Client: My target is the uncharacterized protein y4jC from Sinorhizobium fredii: MIGPSRGLRIMVATQPVDFRRGMNGLVALVGSALLADPYCGDIFVFRAKRCDRLRCIYWDGSGMILSTKWLESGKFIFPPVKDGALHMSPEEFSLLVAGLDWTRVKRKPVKRPTKVA

The starting design is an 84-residue minibinder: MVKRWLVTLPDGKRIVVAVEKIGEEVVVSFRDLDTGTLHRFRFDPSDKGRSVRDLVLSAMRFYFLTEGLLEQLPKVRIRFLSSS

Predicted complex (target, then binder):
């Protein structure tokens, strides 16, 4: 379901979340805090207060998946907390997940996605 | 019970994939042997209609996507390591 044949959409929540929340709690946050559909196939990224952990939740077409990554060393560079949510490109997301600086990614000019009606 | 495989990419990078069933929950983990980083996937216990193989395949695709390695996934070599 997620793959190069469709545009990958990533939304990163900027407010830290208590990772003792289970999958259902994060699904609720997608709806209530990000005002988005948790079943749409987008990847929703949450951070902990500690910057060495992140979680992704996504619907893969037949089930909800929770992914958690811990860095052995270093810290994730998260978006500023004052923003509610941030859309990321796949290139930015790969850098974020690797614990690298995604903020200096240069983007080519991008046509607005055409919505299919 | 935990089963482990060694996944080797064309450039020699090695990743240990472990699959563990804890009760009805399935956990798939990926350990990058170069960096030591760990990436774990937990599957909702209420989602029992999916096979373990399907869950592992989903986790593999996502892991390789996030590591920037998705194009390498069809080219990996996989070797069974252990079952405990």
């Amino acid at each position: 379901m997620i793959g190069p044949s469709r545009g990958l959409r990533i939304m990163v929540a900027t407010q830290p979340v208590d990772f003792r929340r289970g999958m259902n709690g994060l699904v609720a946050l997608v709806g209530s805090a990000l005002l988005a559909d948790p079943y749409c196939g987008d990847i929703f990224v949450f951070r902990a207060k500690r910057c060495d952990r992140l979680r992704c939740i996504y619907w893969d077409g037949s089930g909800m998946i929770l992914s958690t990554k811990w860095l052995e060393s270093g810290k994730f560079i998260f978006p500023p907390v004052k923003d509610g949510a941030l859309h990321m490109s796949p290139e930015e997301f790969s850098l974020l997940v690797a614990g690298l600086d995604w903020t200096r990614v240069k983007r080519k000019p991008v046509k607005r996605p055409t919505k299919v009606a | 019970m935990v089963k482990r495989w060694l996944v080797t990419l064309p450039d020699g990078k090695r990743i240990v994939v472990a699959v563990e069933k804890i009760g009805e929950e399935v956990v798939v983990s990926f350990r990058d042997l170069d960096t030591g980083t760990l990436h774990r996937f937990r599957f909702d216990p209420s989602d029992k209609g999916r096979s373990v193989r399907d869950l592992v395949l989903s986790a593999m695709r996502f892991y390789f996507l996030t590591e920037g390695l998705l194009e390498q996934l069809p080219k990996v070599r996989i070797r069974f390591l252990s079952s405990s």

How does it sit on the target?

Consultant: The predictions leave its placement uncertain, so no starting contacts can be trusted. All the structures here are computer models, and the effects on binding are predicted from them, not measured.

Client: What does a variant with R50S in a binder loop and L65V in its first helix do?

Consultant: It is predicted to weaken binding. Both side chains shrink and a positive charge goes, but without a reliable pose I cannot say which matters. The start remains the working design, against which each variant is built and judged.

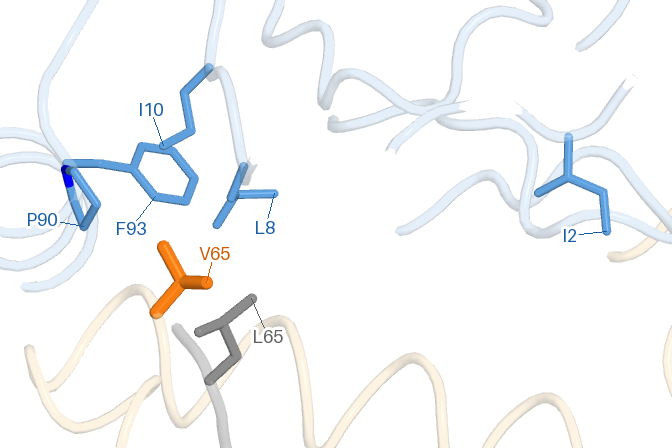
L65V near target L8, I10, P90 and F93, with the old side chain gray, the new one orange and target residues blue. Only one of the repeated predictions is pictured each time, with dashes for its possible hydrogen bonds; the text counts only contacts that most of the models share.

Client: And R50Q with F62M, also in the first helix?

Consultant: This pair is predicted to be deleterious. It removes a charge and an aromatic ring, though the placement stays too uncertain to explain the result.

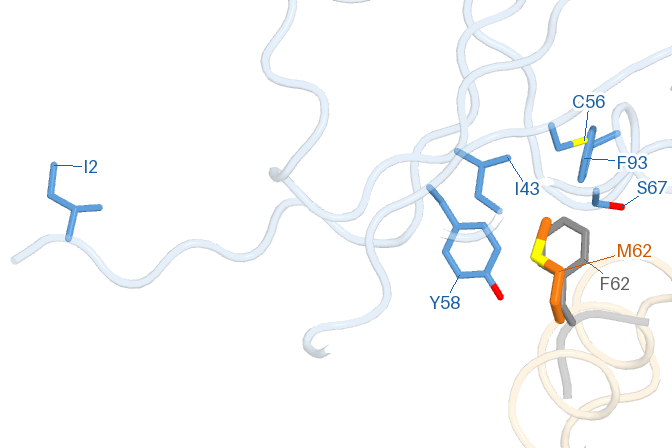
F62M near target I43, C56, Y58, S67 and F93.

Client: How about F41H in the fourth strand and Q72E in the second helix?

Consultant: Together they are predicted to be neutral. A more polar ring and an added negative charge leave the pose unresolved, and neither is kept.

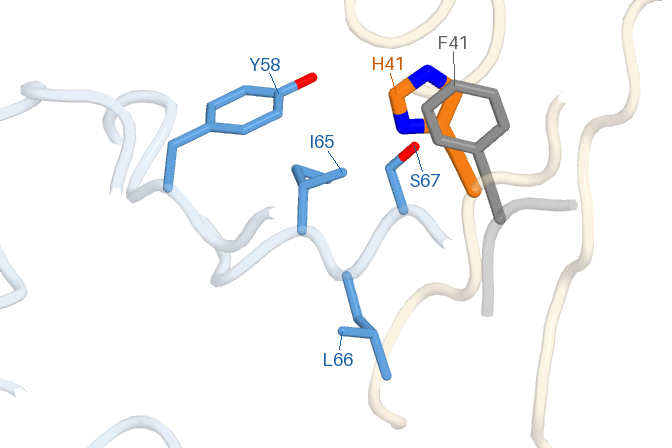
F41H near target Y58, I65, L66 and S67.

Client: What about L38I alone, in the fourth strand?

Consultant: It is predicted to be deleterious, with some doubt. Isoleucine generally suits strands, but there are no dependable contacts to show why it might fare worse here.

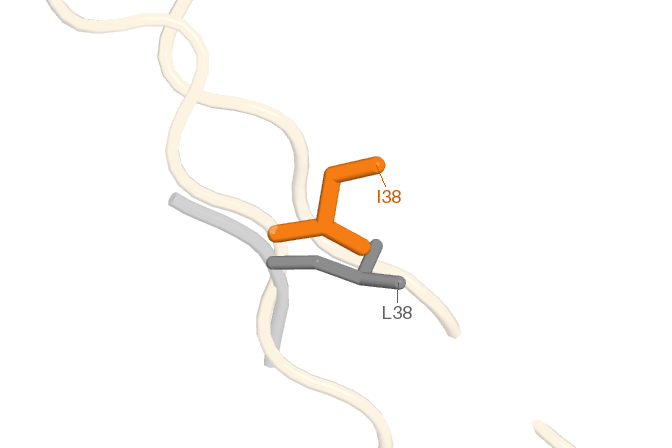
L38I, with the old binder laid onto the new pose and no target residue close enough to draw.

Client: And D44M, in the loop after that strand?

Consultant: The prediction is that it probably weakens binding. A short acidic side chain becomes long and hydrophobic, again with no settled pose to interpret. The working design is still the start.

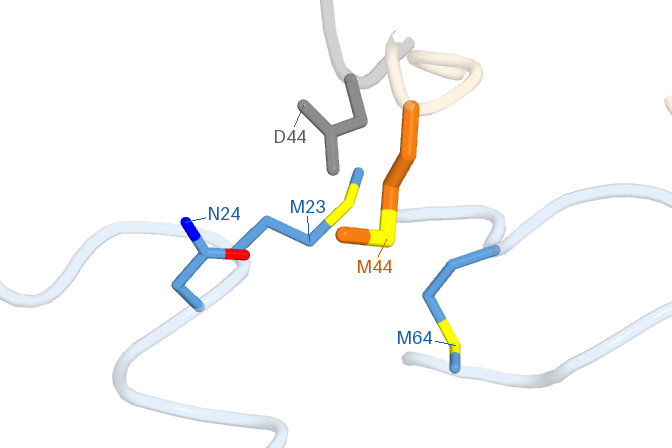
D44M near target M23, N24 and M64.

Client: What happens with E24D in a loop and R40E in the fourth strand?

Consultant: They are predicted to strengthen binding greatly, and this becomes the working design. The binder now has a well-defined pose. Its E40 forms a backbone-to-backbone hydrogen bond with target T68, as paired strands do, and rests against target W70. Binder D24 makes no consistent contact. That suggests the charge reversal at 40 matters more, although the substitutions are not separated, and a backbone bond alone does not explain a preference for glutamate.

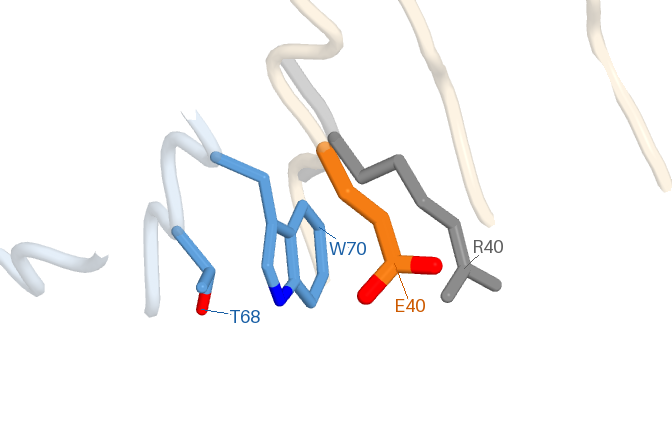
R40E beside target T68 and W70.

Client: What do L65F and T66S do in the first helix?

Consultant: They are predicted to be beneficial, and both carry forward. Binder L65 reaches only target L8, whereas F65 also meets I10, I43, P90 and F93. Binder position 66 lies against target F93 and V97 with either side chain. Fuller coverage of this hydrophobic patch is a plausible reason, but the gain belongs to the pair.

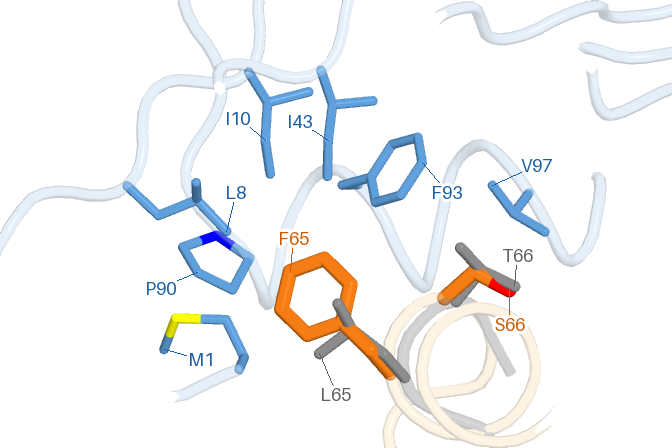
L65F and T66S among target L8, I10, I43, P90, F93 and V97.

Client: Suppose H39E, in the fourth strand, comes with D44V?

Consultant: That is predicted to weaken binding severely. Binder residue 39 stays against target K69 but loses its hydrogen bond to S67. Binder D44 touches target M23 and bonds to the backbone of M64, while V44 holds neither. At the strand's other end, binder T37 and L38 let go of target L71 and W70. New hydrogen bonds elsewhere apparently cannot make up for pairing that frays at both ends.

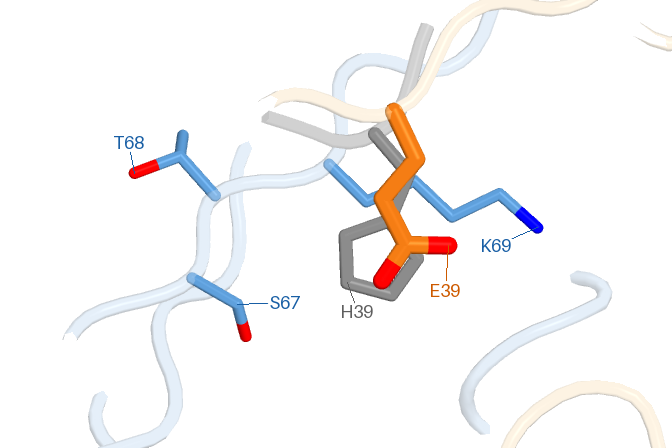
H39E beside target S67, T68 and K69.

Client: What about S58E alone, in the first helix?

Consultant: It is predicted to be deleterious. The serine hydrogen-bonds to target D60. Glutamate bonds to target Y58 instead and contacts I65, but brings a negative charge close to D60, while binder F65 loses target L8. Repulsion and extra bulk may both contribute.

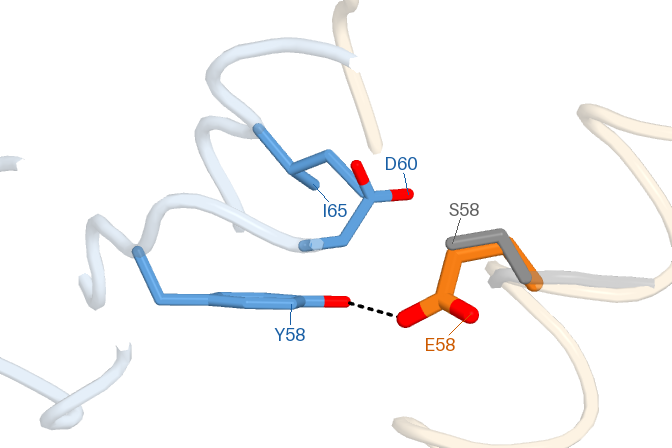
S58E beside target Y58, D60 and I65.

Client: And H39E paired with K13R, in the second strand?

Consultant: Binding is predicted to stay about the same, so neither is adopted. Binder position 13 has no lasting contact either way. This time E39 keeps the hydrogen bond to target S67 and adds a salt bridge with K69, for no net gain. Since glutamate can be tolerated here, D44V looks the likelier cause of the earlier large loss.

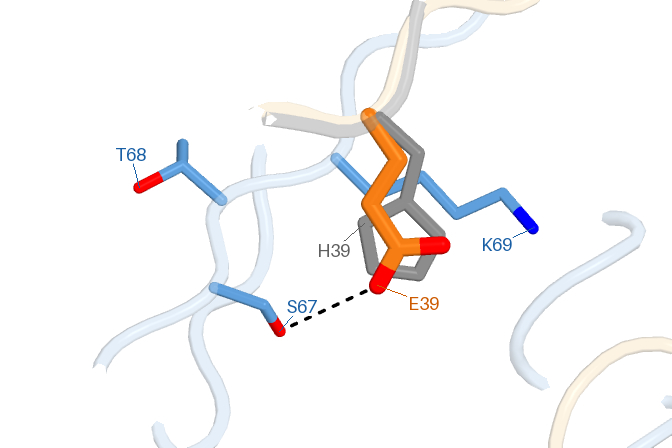
H39E with target S67, T68 and K69.

Client: How do G36H in the fourth strand and E67T in the first helix fare?

Consultant: The combination is predicted to weaken binding. Histidine makes fuller contact with target E72 than glycine does. However, binder E67 forms a salt bridge with target K69, and threonine gives that up, merely grazing target S94. The lost charge pair is a reasonable suspect, though replacing glycine could also cost something.

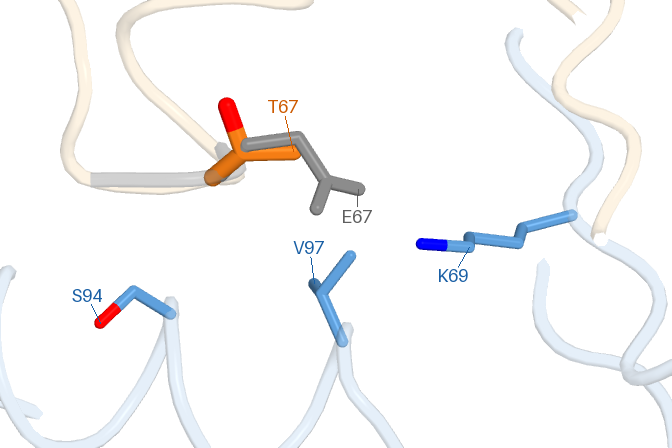
E67T near target K69, S94 and V97.

Client: What does F43I do, in the fourth strand?

Consultant: By itself it is predicted to be strongly deleterious. Both side chains contact target I65, but binder D44 loses its backbone bond to target M64, and binder T37 parts from target L71. Although neighbours pick up some contacts, I infer that the larger, flat ring helps seat the whole strand.

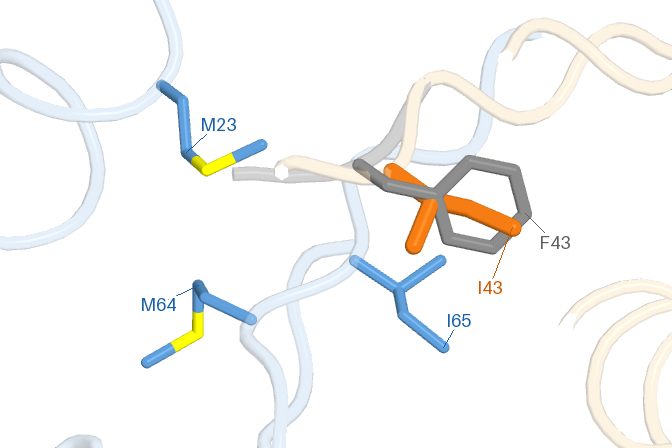
F43I near target M23, M64 and I65.

Client: What if H39N is combined with a return to leucine, F65L?

Consultant: The variant is predicted to be neutral, leaving the working design in place. Binder N39 keeps histidine's contacts with target S67 and K69 and adds a hydrogen bond to the T68 backbone. Binder L65 retreats to target L8 alone, and binder E71 gains a salt bridge with target R112. Gains and losses may cancel, or each may be small.

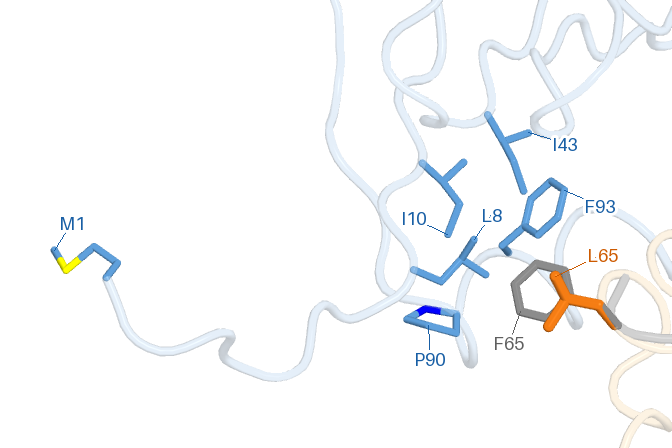
F65L among target L8, I10, I43, P90 and F93.

Client: And E40N with S58K?

Consultant: A large weakening of binding is predicted. Binder K58 replaces serine's hydrogen bond to target D60 with a salt bridge. Binder N40 keeps the backbone bond to target T68 but loses W70, and binder T37 and L38 detach from target L71 and W70. Either substitution could be responsible, but a complementary charge at 58 does not rescue this variant.

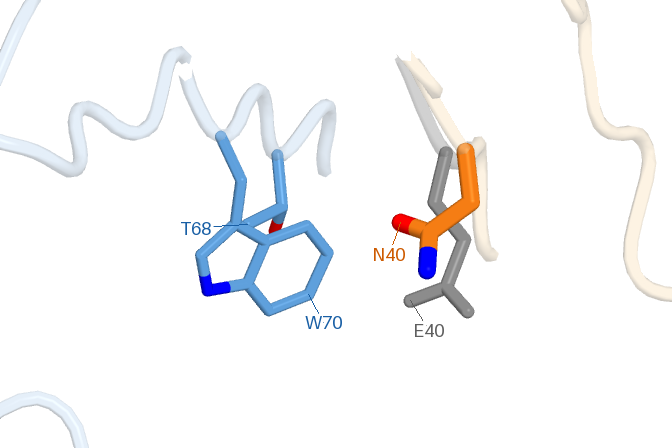
E40N beside target T68 and W70.

Client: How does S58E behave alongside S66A?

Consultant: The two are predicted to be deleterious. Binder A66 retains target F93 and V97 and gains a backbone hydrogen bond to S94. Yet E58 again sits close to the like charge of target D60, and binder F65 again loses target L8. This resembles S58E alone, pointing to the same cause.

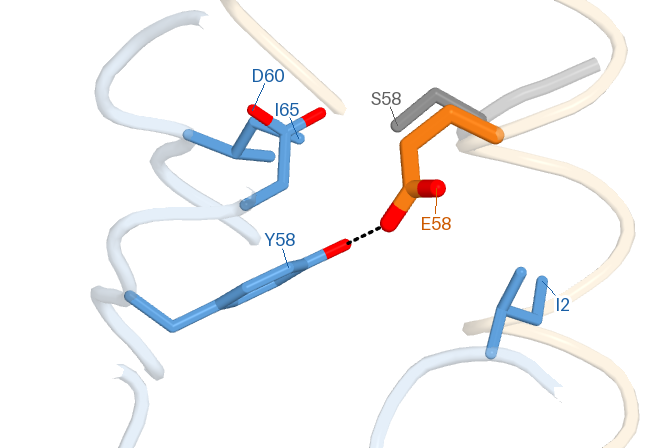
S58E near target I2, Y58, D60 and I65.

Client: What about D47N, in the loop after the fourth strand?

Consultant: It is predicted to strengthen binding slightly, and joins the working design. Aspartate only brushes target S62 and G63, whereas asparagine settles against G63 and hydrogen-bonds to the M64 backbone. Binder S46 also gains contact with target W59 and a bond to that backbone. Unlike a carboxylate, the amide can donate hydrogen bonds, which may help the loop tuck in.

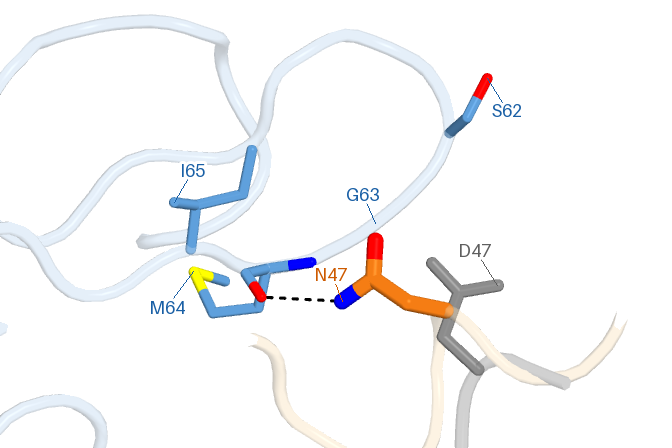
D47N beside target S62, G63 and M64.

Client: In that same loop, what do D44S and N47L do?

Consultant: They are predicted to be neutral, and are not kept. Binder S44 preserves the contact with target M23 and the backbone bond to M64. Binder L47 loses asparagine's contacts, and S46 disengages too. The contacts do not explain why this costs so little, but serine at 44 appears acceptable.

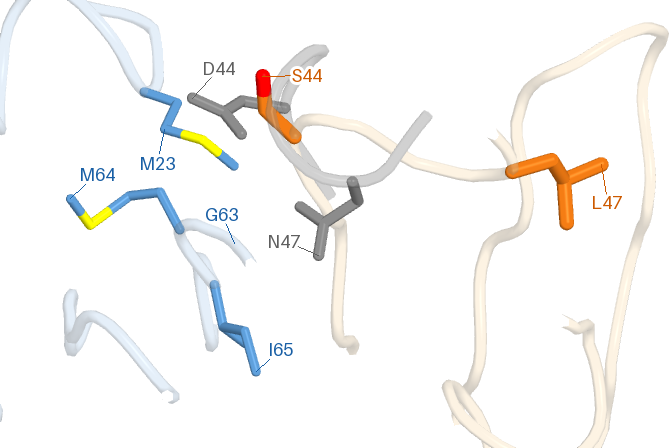
D44S and N47L near target M23, G63 and M64.

Client: And R42Q in the fourth strand, with F65S?

Consultant: Little change in binding is predicted, so the working design stands. Binder Q42 keeps the backbone bond to target L66 and adds packing there. Binder S65 gives up the hydrophobic patch and just skims target S94, to which the backbones of binder S66 and G68 now hydrogen-bond. These gains may compensate, but the ring at 65 seems less essential than its contacts suggest.

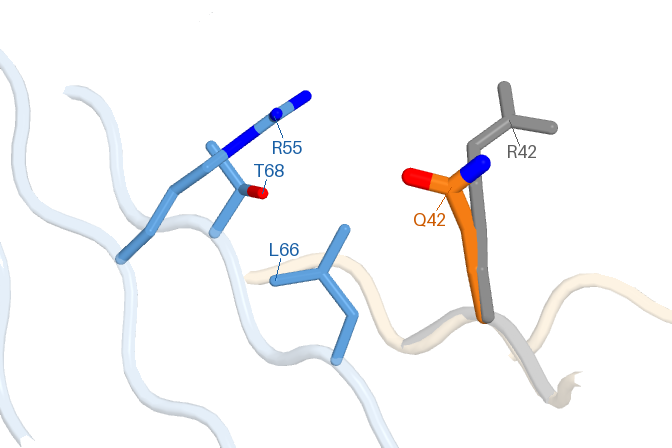
R42Q near target R55, L66 and T68.

Client: What comes of L38M with H39N?

Consultant: This pair is predicted to be slightly beneficial, and both are kept. Binder M38 has the same backbone bond and packing with target W70 as leucine. Binder N39 again retains target S67 and K69 and adds the bond to the T68 backbone. Binder S66 and G68 gain backbone bonds to target S94, while S66 leaves target V97. The added hydrogen bonding may account for the edge, though neither substitution is isolated.

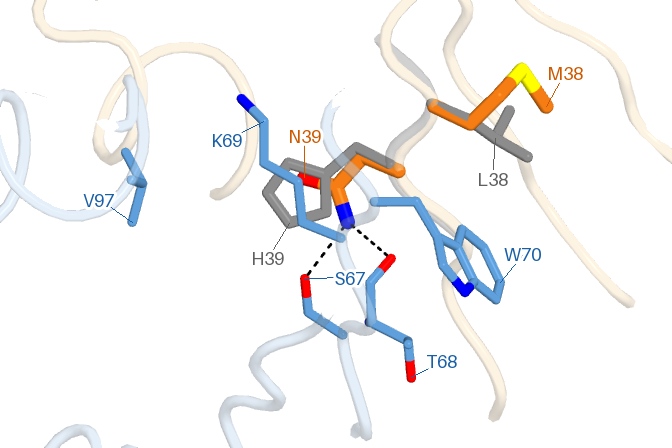
H39N and L38M with target S67, T68, K69 and W70.

Client: Which design comes out best overall?

Consultant: The one carrying E24D, L38M, H39N, R40E, D47N, L65F and T66S. It is predicted to bind far more strongly than the start, with a confidently modelled interface.

Its sequence is: MVKRWLVTLPDGKRIVVAVEKIGDEVVVSFRDLDTGTMNEFRFDPSNKGRSVRDLVLSAMRFYFFSEGLLEQLPKVRIRFLSSS

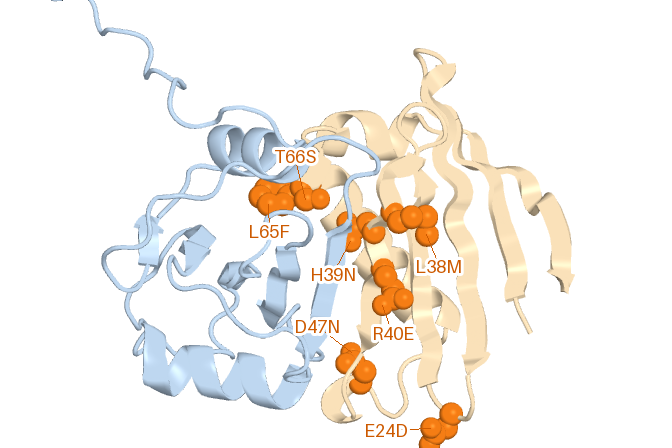
The whole final complex, with the target pale blue, the binder pale orange and side chains that differ from the start as orange spheres.

Client: So what does this target want from a binder?

Consultant: The predictions favor a strand paired along its full length, with the backbones of binder 38, 40, 42 and 44 bonded to target W70, T68, L66 and M64. They favor phenylalanine at 43 against target I65 and, on evidence from paired substitutions, glutamate at 40. Position 39 accepts several polar side chains that bond to target S67. Position 44 suits aspartate or serine, and asparagine at 47 offers a small benefit.

On the binder's helix, the favored arrangement has a small hydrogen-bonding serine at 58 facing target D60, and glutamate at 67 pairing with target K69. Binder F62 and F65 cover the hydrophobic surface around target I43 and F93, although 65 tolerates smaller residues in some combinations.

The predictions argue against isoleucine at 43 and glutamate at 58, and less directly against hydrophobic residues at 44 or losing the charge at 67. Above all, they favor keeping the ends of the paired strand attached: every large predicted loss comes with contacts breaking there, even when new ones form elsewhere.